Mutating an antibody Fv against a DUF4258 domain-containing protein

The target was a DUF4258 domain-containing protein from the TACK group, or possibly one domain of it: MKIIYTIHALKRIKERNINRSDVEACVQRPDKLIYENKIRKAIRKIGNKALVVVYREEEKCIIIITAYATSKIEKYFSLT

The starting Fv had these VH and VL sequences: VH: EVQLVESGGGLVQPGGSLRLSCAASGFTSSGYLIHWVRQAPGKGLEWVAAILMSSLQTYYADSVKGRFTISADTSKNTAYLQMNSLRAEDTAVYYCSRSLYSWGLDVWGQGTLVTVSS VL: DIQMTQSPSSLSASVGDRVTITCRASQDISSYLAWYQQKPGKAPKLLIYSASTLESGVPSRFSGSRSGTDFTLTISSLQPEDFATYYCQQSYNQRWTFGQGTKVEIK

A model of the two together, with the target as the first chain:
Amino acid sequence: MKIIYTIHALKRIKERNINRSDVEACVQRPDKLIYENKIRKAIRKIGNKALVVVYREEEKCIIIITAYATSKIEKYFSLT
Amino acid sequence: EVQLVESGGGLVQPGGSLRLSCAASGFTSSGYLIHWVRQAPGKGLEWVAAILMSSLQTYYADSVKGRFTISADTSKNTAYLQMNSLRAEDTAVYYCSRSLYSWGLDVWGQGTLVTVSS
Amino acid sequence: DIQMTQSPSSLSASVGDRVTITCRASQDISSYLAWYQQKPGKAPKLLIYSASTLESGVPSRFSGSRSGTDFTLTISSLQPEDFATYYCQQSYNQRWTFGQGTKVEIK
């Protein structure tokens, strides 16, 4: 299995000071997973924030489209 | 060796209950979905339920929703299928299987037979 | 739910034949499709995932392809061990569905 970042994703991760190890942990072991057609949103609690990683699946690859962190954890976990 | 072993099948009367277990070995289940798939005698495969082992989110086929509950004990690397309000049409071999992401069901157990009959 | 329709329901073929089985999805499923082989009394075996990726240990005579919502499993030269029932299965959403199966029999 291989995790591949789009150019857009690399730019966003750099701009948002998100480390890749957290992105990869989020995709591999999400605390919540949301399905949106061919797109997946993996969500994982990191400290007092939630990391949201938007990705798609391809031939034995995970393609990271973007990622962001939010302090609004309730938005993703209190609503089940 | 990566294995899934089902247990708990048997004969049960209509309206009865039964609990199936799916014990995983040779891998850590935390990154996987565990699925139940059934096959009625002489019929095709029917997906029943799945659980994402990292989040414990659950998913069900309409035919079993409200009657069956999938759950897991991650410390035992084991998933369960609680089957309530059983009907004759639930008679099948029940397989457990795993998937990584949406990449198909790469490991299957041997199956456990559930017979619902008076 | 996404319906998966296989054709044909059964076919007869001889060793050495090229066999094709088709599966149509009721909506776009991208490449979220797998193919399985099942022999009587055995659990299914994964052959192909992501529409065209061959599972490890599966003979190269098996291949999969996609054209829109139409998916094809091809066996380039049928072998005696390939007489079995074949299923397609979508994994596009959280509620997975199988096709009804295609039985491949000796002619």
């Amino acid at each position: 299995m291989k995790i591949i970042y789009t150019i857009h994703a690399l730019k966003r991760i750099k701009e948002r000071n998100i480390n890749r190890s957290d992105v990869e942990a989020c995709v591999q072991r999400p605390d919540k997973l949301i399905y949106e057609n061919k797109i997946r949103k993996a969500i994982r609690k990191i400290g007092n924030k939630a990391l949201v990683v938007v990705y798609r699946e391809e031939e034995k690859c995970i393609i990271i489209i973007t990622a962001y962190a939010t302090s609004k954890i309730e938005k993703y976990f209190s609503l089940t | 060796e990566v294995q899934l072993v089902e247990s708990g099948g048997g004969l049960v009367q209509p309206g009865g209950s039964l609990r199936l277990s799916c014990a995983a070995s040779g891998f850590t289940s935390s990154g996987y979905l565990i699925h139940w798939v059934r096959q009625a005698p002489g019929k095709g495969l029917e997906w029943v339920a799945a659980i994402l082992m990292s989040s414990l989110q659950t998913y069900y086929a309409d035919s079993v929703k409200g009657r069956f509950t999938i759950s897991a004990d991650t410390s035992k690397n084991t998933a369960y299928l609680q089957m309530n309000s059983l009907r004759a049409e639930d008679t099948a071999v029940y397989y457990c299987s795993r998937s990584l992401y949406s990449w198909g069901l790469d490991v299957w157990g041997q199956g456990t037979l559930v017979t619902v009959s008076s | 739910d996404i319906q998966m329709t296989q054709s044909p329901s059964s076919l007869s073929a001889s060793v050495g034949d090229r066999v094709t089985i088709t599966c149509r999805a009721s909506q776009d499923i991208s490449s979220y499709l797998a193919w399985y082989q099942q022999k009587p009394g055995k659990a299914p075996k994964l052959l192909i995932y992501s529409a065209s990726t061959l599972e490890s240990g599966v003979p190269s005579r098996f291949s999969g392809s996609r054209s829109g919502t139409d998916f094809t499993l091809t066996i380039s030269s049928l072998q005696p061990e390939d007489f079995a029932t074949y299923y397609c299965q979508q994994s596009y959403n959280q509620r997975w569905t199988f096709g009804q199966g295609t039985k491949v029999e000796i002619k």

Residues are numbered sequentially along each chain, and those without a VH or VL label belong to the target. The site combined hydrophobic residues (Met1, Val27, Leu33, Ile62) with many charged ones, including Lys38, Arg40, Glu57 and Lys60. CDR-H2 lay along residues 29 to 33, CDR-H3 reached Met1, Glu57 and Ile62, and VL met Tyr35 to Arg40 and Glu57 to Lys60.

All structures and binding outcomes here were predicted from models of the complex, and none was measured. Each step mutated the parent, meaning the best design so far.

Step 1. VH Leu52Phe, VH Ser54Asn and VL Tyr32Trp were made together. In CDR-H2, Leu52 had rested on target Leu33, while VH Ser54 lay against Arg29 and Pro30 and hydrogen-bonded to the Pro30 backbone. VL Tyr32, in CDR-L1, had contacted Lys38, Arg40 and Glu57 and bonded to the backbones of Lys38 and Glu57. The variant's predicted affinity sank far below the parent's. It could not be placed reliably on the target. All three side chains had grown, so crowding was a possible cause.

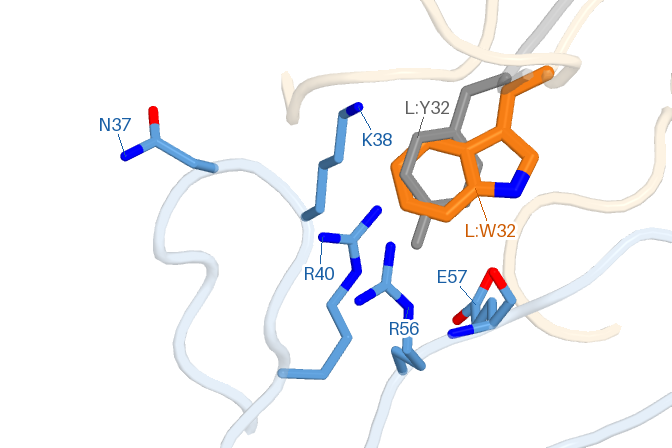
VL Tyr32Trp near target Lys38, Arg40 and Glu57, with the old side chain gray, the new one orange and target residues blue. Throughout, dashed lines are the polar contacts of just the one model drawn; a bond that most other predictions lack is treated as absent in the text.

Step 2. VL received Tyr32Ile, Tyr92Ser and Asn93Asp. VL Tyr32 had bridged Lys38 and Glu57. In CDR-L3, Tyr92 had leaned on target Asn37 and Lys38 and hydrogen-bonded with Lys38 and Arg40, while VL Asn93 only grazed Tyr35. Together these mutations lowered predicted affinity sharply. All three new residues merely brushed the target. Losing both tyrosines' packing and hydrogen bonds probably outweighed the new contacts made by VH Tyr101 and VL Ser30.

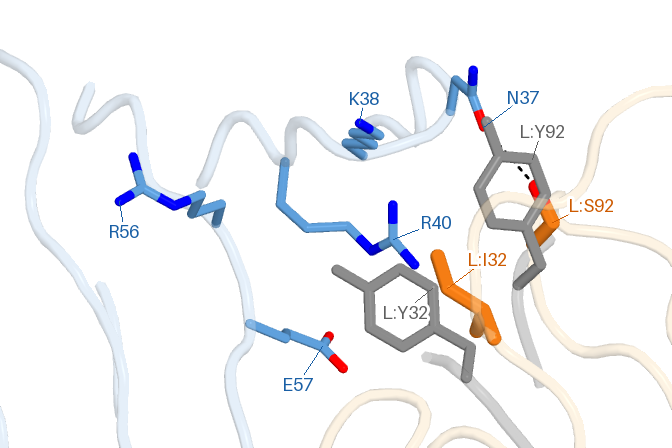
VL Tyr92Ser and Tyr32Ile beside target Asn37, Lys38, Arg40 and Glu57.

Step 3. VH Ser54Leu and Tyr59Met were combined with VL Tyr32His. VH Ser54 had bonded to Pro30, VH Tyr59 had skimmed Leu33 and Tyr35, and VL Tyr32 had bonded to Lys38 and Glu57. With these mutations, the complex was expected to be much less stable. No dependable model emerged. Leucine has no hydroxyl and histidine lacks tyrosine's reach, so hydrogen bonds may have been lost on both chains.

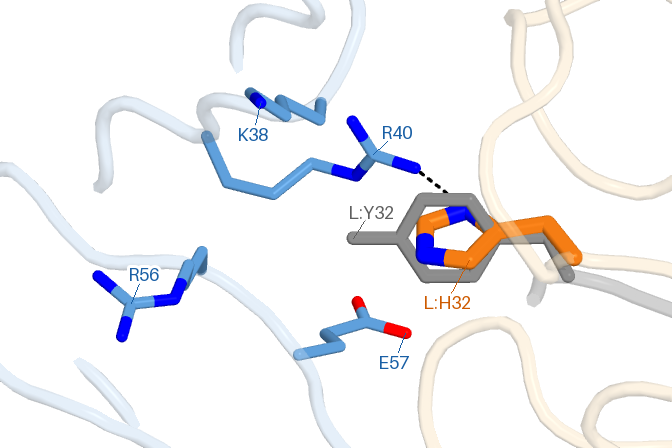
VL Tyr32His with target Lys38, Arg40, Arg56 and Glu57.

Step 4. VH Tyr101Phe removed one hydroxyl from CDR-H3, where the ring had nestled among Met1, Val27, Glu57 and Ile62. The variant's predicted affinity rose above the parent's, and it became the new parent. Phenylalanine kept the same neighbours, and VH Gln57 gained contact with Leu33. The hydroxyl had made no hydrogen bond to the target, so this largely hydrophobic patch probably preferred a ring with no polar group to bury.

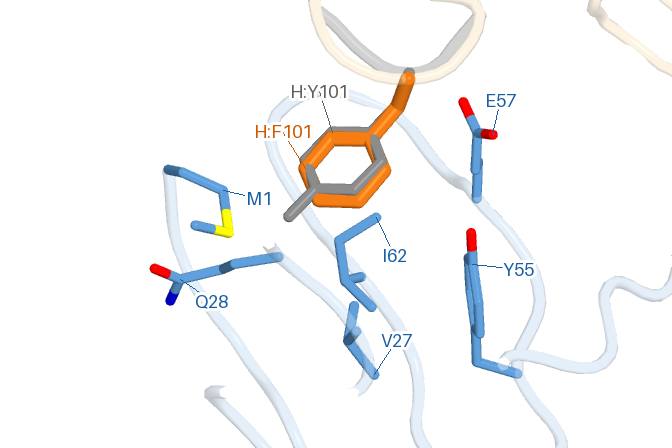
VH Tyr101Phe among target Met1, Val27, Tyr55, Glu57 and Ile62.

Step 5. CDR-H2 received VH Leu52Ile, Ser54Phe and Ser55Tyr. The old residues had touched, respectively, Leu33, the Arg29 and Pro30 pair, and Asp31. The computed effect was a steep fall in affinity. The binding position became uncertain, leaving no contacts to inspect. Two aromatic rings may have been too bulky where serines had let the loop lie close to the target.

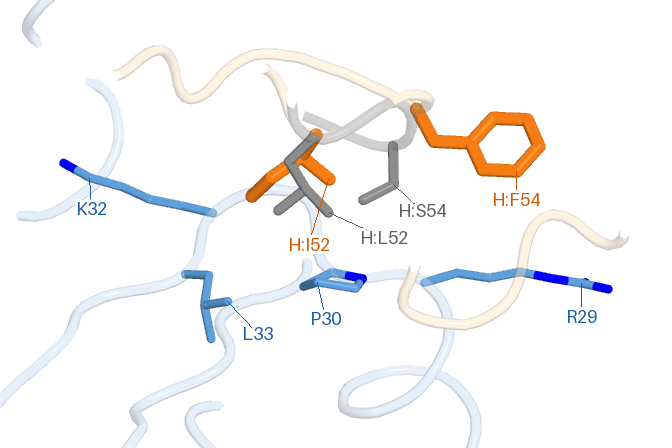
VH Leu52Ile and Ser54Phe beside target Arg29, Pro30, Lys32 and Leu33.

Step 6. VH Ser54Asn and Ser102Ile were joined by VL Tyr92His. VH Ser54 had bonded to Pro30, and VH Ser102, in CDR-H3, had bonded to Glu57 through both side chain and backbone. VL Tyr92 had covered Asn37 and Lys38, with its backbone bonded to Arg40. Once the binder carried these mutations, the complex was predicted to be far less stable. Again no trustworthy arrangement was found. Isoleucine could not supply serine's side-chain bond to Glu57, although any of the three changes might have contributed.

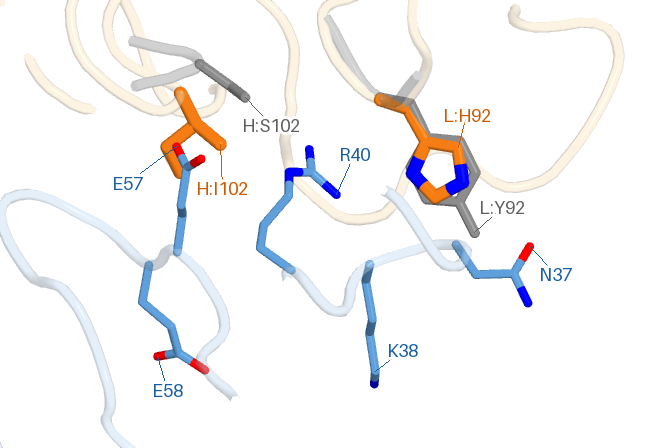
VL Tyr92His and VH Ser102Ile, laid onto the parent's pose near target Asn37, Lys38, Arg40 and Glu57.

Step 7. The mutations were VH Ser54Tyr, VH Tyr59Phe and VL Tyr32Glu. VH Ser54 had held Pro30, VH Tyr59 had lightly touched Leu33 and Tyr35, and VL Tyr32 had bonded to Lys38 and Glu57. Modelled affinity dropped far beneath the parent's. VH Tyr54 stayed against Arg29 and bonded to Arg44 but lost Pro30, while VH Phe59 settled on Tyr35. VL Glu32 gave up tyrosine's bonds and brought a negative charge close to Glu57. Repulsion and lost hydrogen bonds probably outweighed the new contacts.

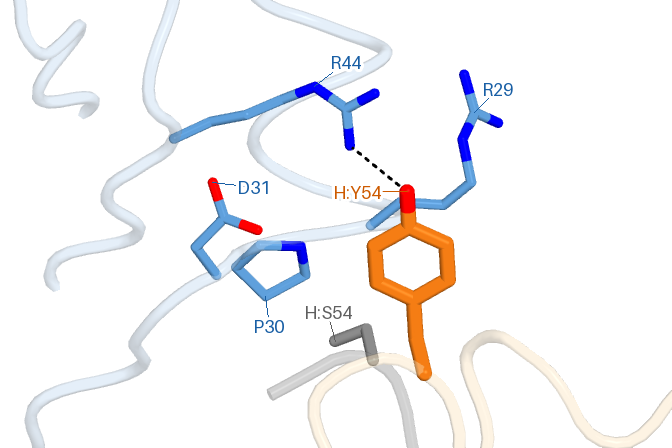
VH Ser54Tyr with target Arg29, Pro30, Asp31 and Arg44.

Step 8. VH Gly31Ala and Trp103Phe were combined with VL Gln94Glu. VH Gly31, in CDR-H1, had scarcely reached Gln28. VH Trp103, in CDR-H3, had covered Met1, Lys60, Cys61 and Ile62, and VL Gln94 had rested on Tyr35. These mutations raised predicted affinity, and all three were carried forward. VH Ala31 pressed against Gln28 and formed a backbone-to-backbone hydrogen bond with it. VH Phe103 contacted Glu57, Lys60 and Ile62, and VL Glu94 remained on Tyr35. New bonds also linked VL Ser50 to the Glu59 backbone and the VL Ser91 backbone to Arg40. The Fv may have seated more closely, but no single mutation could be credited.

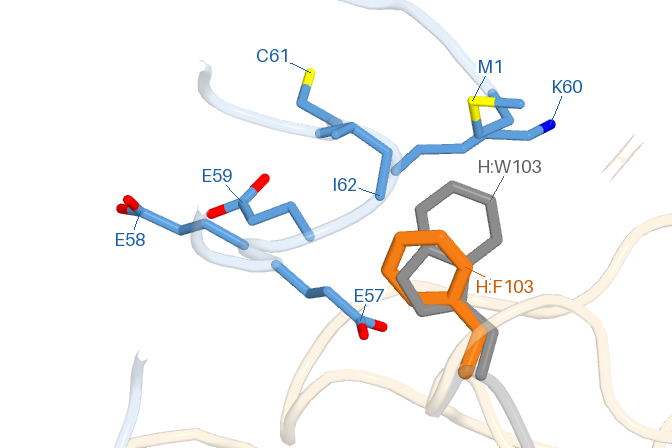
VH Trp103Phe with target Met1, Glu57, Lys60, Cys61 and Ile62.

Step 9. Arginine was introduced three times, as VH Ser102Arg, VL Tyr32Arg and VL Asn93Arg. VH Ser102 had bonded to Arg40 and Glu57, VL Tyr32 had contacted both of these and Lys38, and VL Asn93 had grazed Tyr35. The resulting complex was expected to be much less stable than the parent's. Modelling gave no credible placement. Although Glu57 offered an opposite charge, long cationic side chains probably fitted poorly beside Lys38 and Arg40.

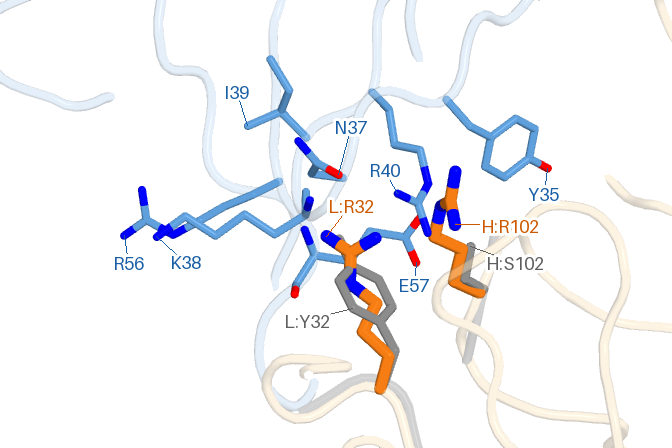
VL Tyr32Arg and VH Ser102Arg, laid onto the parent's pose near target Lys38, Arg40 and Glu57.

Step 10. VH Ser30Thr and Phe103Tyr accompanied VL Tyr92Arg. VH Ser30 had brushed Met1 and Gln28, VH Phe103 had contacted Glu57, Lys60 and Ile62, and VL Tyr92 had lain on Asn37 and Lys38. Predicted affinity fell below the parent's. VH Thr30 remained marginal, while VH Tyr103 bonded to the Glu58 and Cys61 backbones and VL Arg92 to Asn37. However, both VL Arg92 and VL Tyr32 were now out of contact with Lys38, and VH Ser102 lost its bond to Arg40. The new hydrogen bonds apparently did not repay these losses.

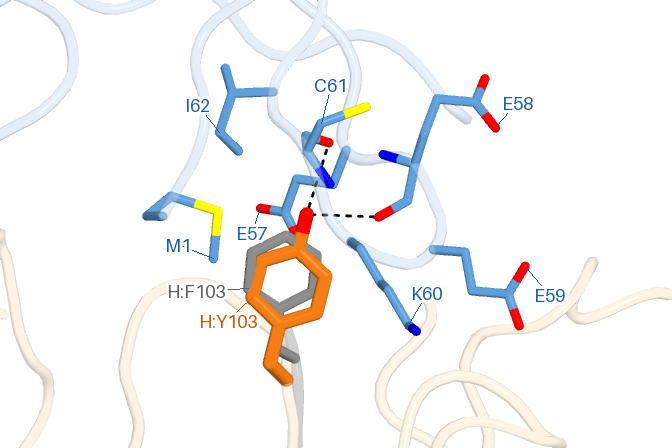
VH Phe103Tyr with target Met1, Glu57, Glu58, Cys61 and Ile62.

Step 11. VH Ser29Asn and Phe103Val were made with VL Ser52Ala. VH Ser29 had just reached Arg29, VH Phe103 had spanned Glu57, Lys60 and Ile62, and VL Ser52 had no lasting target contact. The computed effect was lower affinity. VH Asn29 only skimmed Gln28 and Arg29, VL Ala52 stayed clear, and VH Val103 contacted Met1 alone. Loss of the ring's packing was the likeliest cause, though this step did not isolate it.

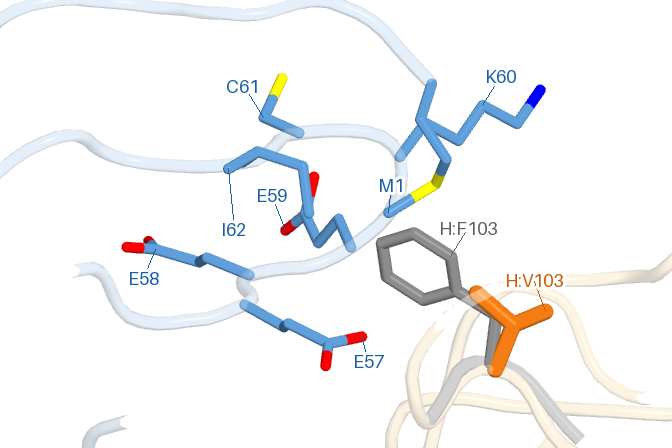
VH Phe103Val with target Met1, Glu57, Lys60 and Ile62.

Step 12. VL received Tyr49Val, Glu55Gln and Asn93Thr. The framework residue VL Tyr49 had rested on Lys60, VL Glu55 in CDR-L2 had made no steady contact, and VL Asn93 had grazed Tyr35. With these mutations the complex was predicted to be more stable, and the variant became the parent. VL Val49 still touched Lys60, VL Gln55 now hydrogen-bonded to it, and VL Thr93 remained peripheral. VL Ser50 bonded to the Lys60 backbone, VH Leu100 reached Met1, and VH Phe103 reached Cys61. The smaller valine may have let Lys60 settle between its partners, although the individual contributions were unresolved.

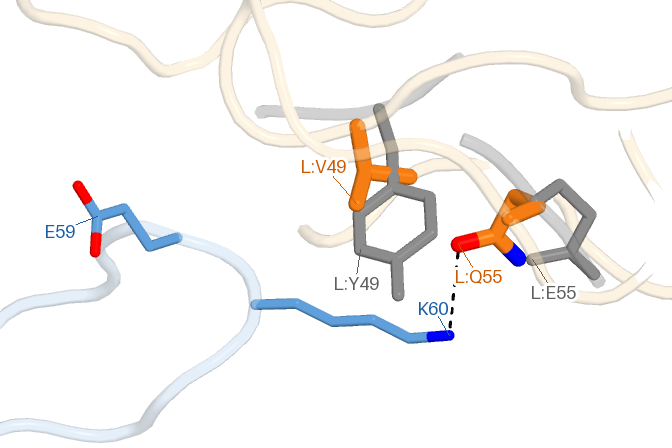
VL Tyr49Val and Glu55Gln beside target Glu59 and Lys60.

Step 13. VH Ser102Leu was tested alone, replacing the serine that had hydrogen-bonded to Arg40 and Glu57. The variant's predicted affinity fell far short of the parent's. Leucine touched Leu33, Tyr35, Arg40 and Glu57 and kept the backbone bond to Glu57, but the side-chain bonds vanished. VH Leu52, Leu100 and Phe101 each lost a contact too. This position probably needed a small polar side chain between the charged pair, consistent with the isoleucine and arginine variants.

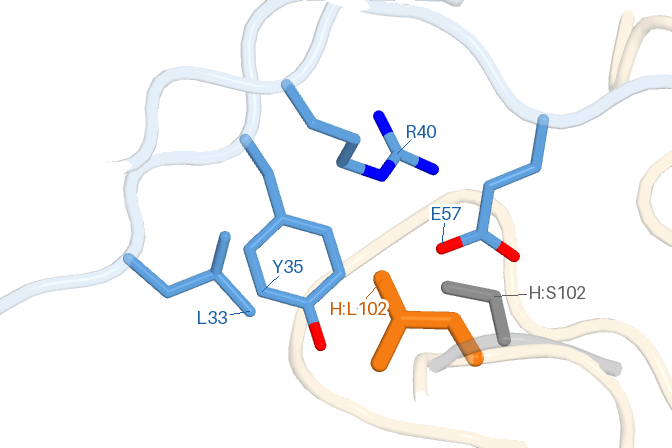
VH Ser102Leu among target Leu33, Tyr35, Arg40 and Glu57.

Step 14. VL Ser50Arg changed a CDR-L2 serine that had touched Glu59 and bonded to the Lys60 backbone. This mutation reduced modelled affinity. Arginine lay along Glu58 and Glu59 and bonded to the Glu57 backbone instead. VH Gln57 lost Lys32, VH Leu100 lost Met1, and VH Phe103 lost Lys60. Despite its acidic neighbours, the long side chain apparently disturbed the fit elsewhere.

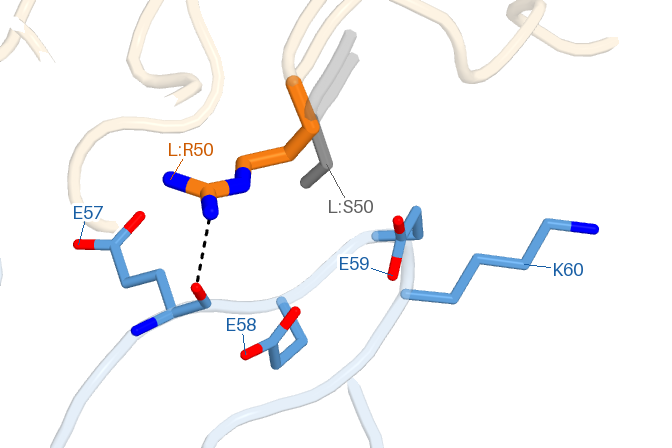
VL Ser50Arg beside target Glu57, Glu58, Glu59 and Lys60.

Step 15. VH Tyr59Phe was combined with VL Tyr92Lys and Thr93Val. VH Tyr59 and VL Thr93 had both lightly touched Tyr35, while VL Tyr92 had covered Asn37 and Lys38. The mutated binder was expected to form a far less stable complex. VH Phe59 lay on Tyr35 and VL Val93 stayed marginal. VL Lys92 kept Asn37 and its backbone bond to Arg40 but lost Lys38, as serine and arginine had here. VL Ser50 also lost its hold on Glu59 and Lys60, and VH Leu52 left Leu33. Replacing the ring with a positive charge near Lys38 may have contributed.

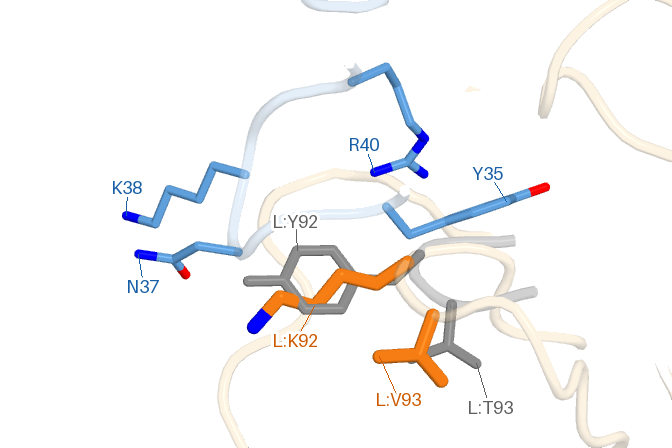
VL Tyr92Lys and Thr93Val near target Tyr35, Asn37, Lys38 and Arg40.

Step 16. VH Phe103Val was made alone, in a parent whose ring contacted Met1, Glu57, Lys60, Cys61 and Ile62. Predicted affinity sank far below the parent's. Valine retained only Met1, VL Val49 and Ser50 both lost their hold on Lys60, and VH Gln57 left Lys32. Valine was probably too short to fill this space, which supported the reading of step 11.

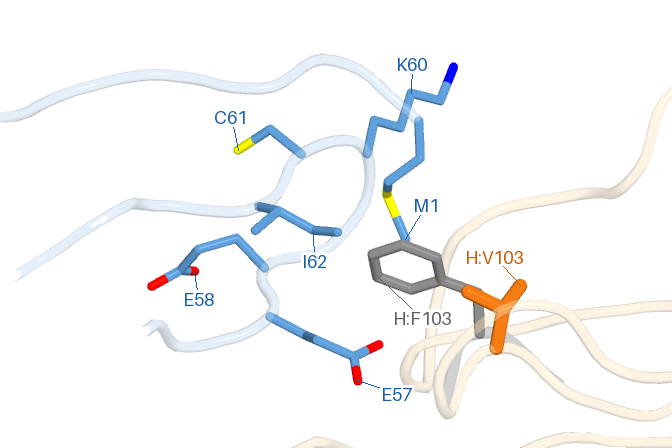
VH Phe103Val among target Met1, Glu57, Lys60, Cys61 and Ile62.

The best design was the product of step 12, carrying VH Gly31Ala, Tyr101Phe and Trp103Phe with VL Tyr49Val, Glu55Gln, Asn93Thr and Gln94Glu. Its interface was modelled with confidence, and its predicted binding was far better than that of the starting Fv.

Its sequences were: VH: EVQLVESGGGLVQPGGSLRLSCAASGFTSSAYLIHWVRQAPGKGLEWVAAILMSSLQTYYADSVKGRFTISADTSKNTAYLQMNSLRAEDTAVYYCSRSLFSFGLDVWGQGTLVTVSS VL: DIQMTQSPSSLSASVGDRVTITCRASQDISSYLAWYQQKPGKAPKLLIVSASTLQSGVPSRFSGSRSGTDFTLTISSLQPEDFATYYCQQSYTERWTFGQGTKVEIK

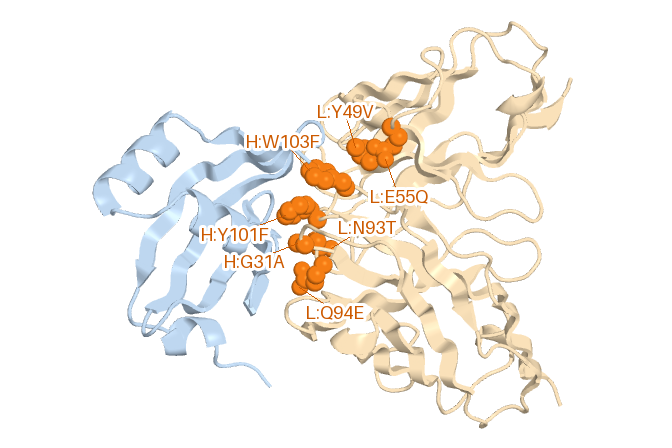
The final complex, with the target pale blue, the binder pale orange and side chains that differ from the start shown as orange spheres.

The predictions favored a CDR-H3 with two rings flanking a small polar residue. Phenylalanine at VH 101 suited the patch around Met1, Val27 and Ile62, serine at VH 102 bonded to Arg40 and Glu57, and phenylalanine at VH 103 filled the space beside Lys60 and Cys61. These positions had the firmest evidence, since each was mutated alone. Serine was likewise preferred to arginine at VL 50.

Combined mutations suggested keeping tyrosines at VL 32 and 92 against Lys38, and serine at VH 54 against Pro30. Alanine at VH 31 beside Gln28, and valine at VL 49 with glutamine at VL 55 around Lys60, were favored as parts of their groups. The models argued against bulk in CDR-H2, a large or hydrophobic residue at VH 102, a short one at VH 103, negative charge beside Glu57, and positive charge near Lys38 and Arg40.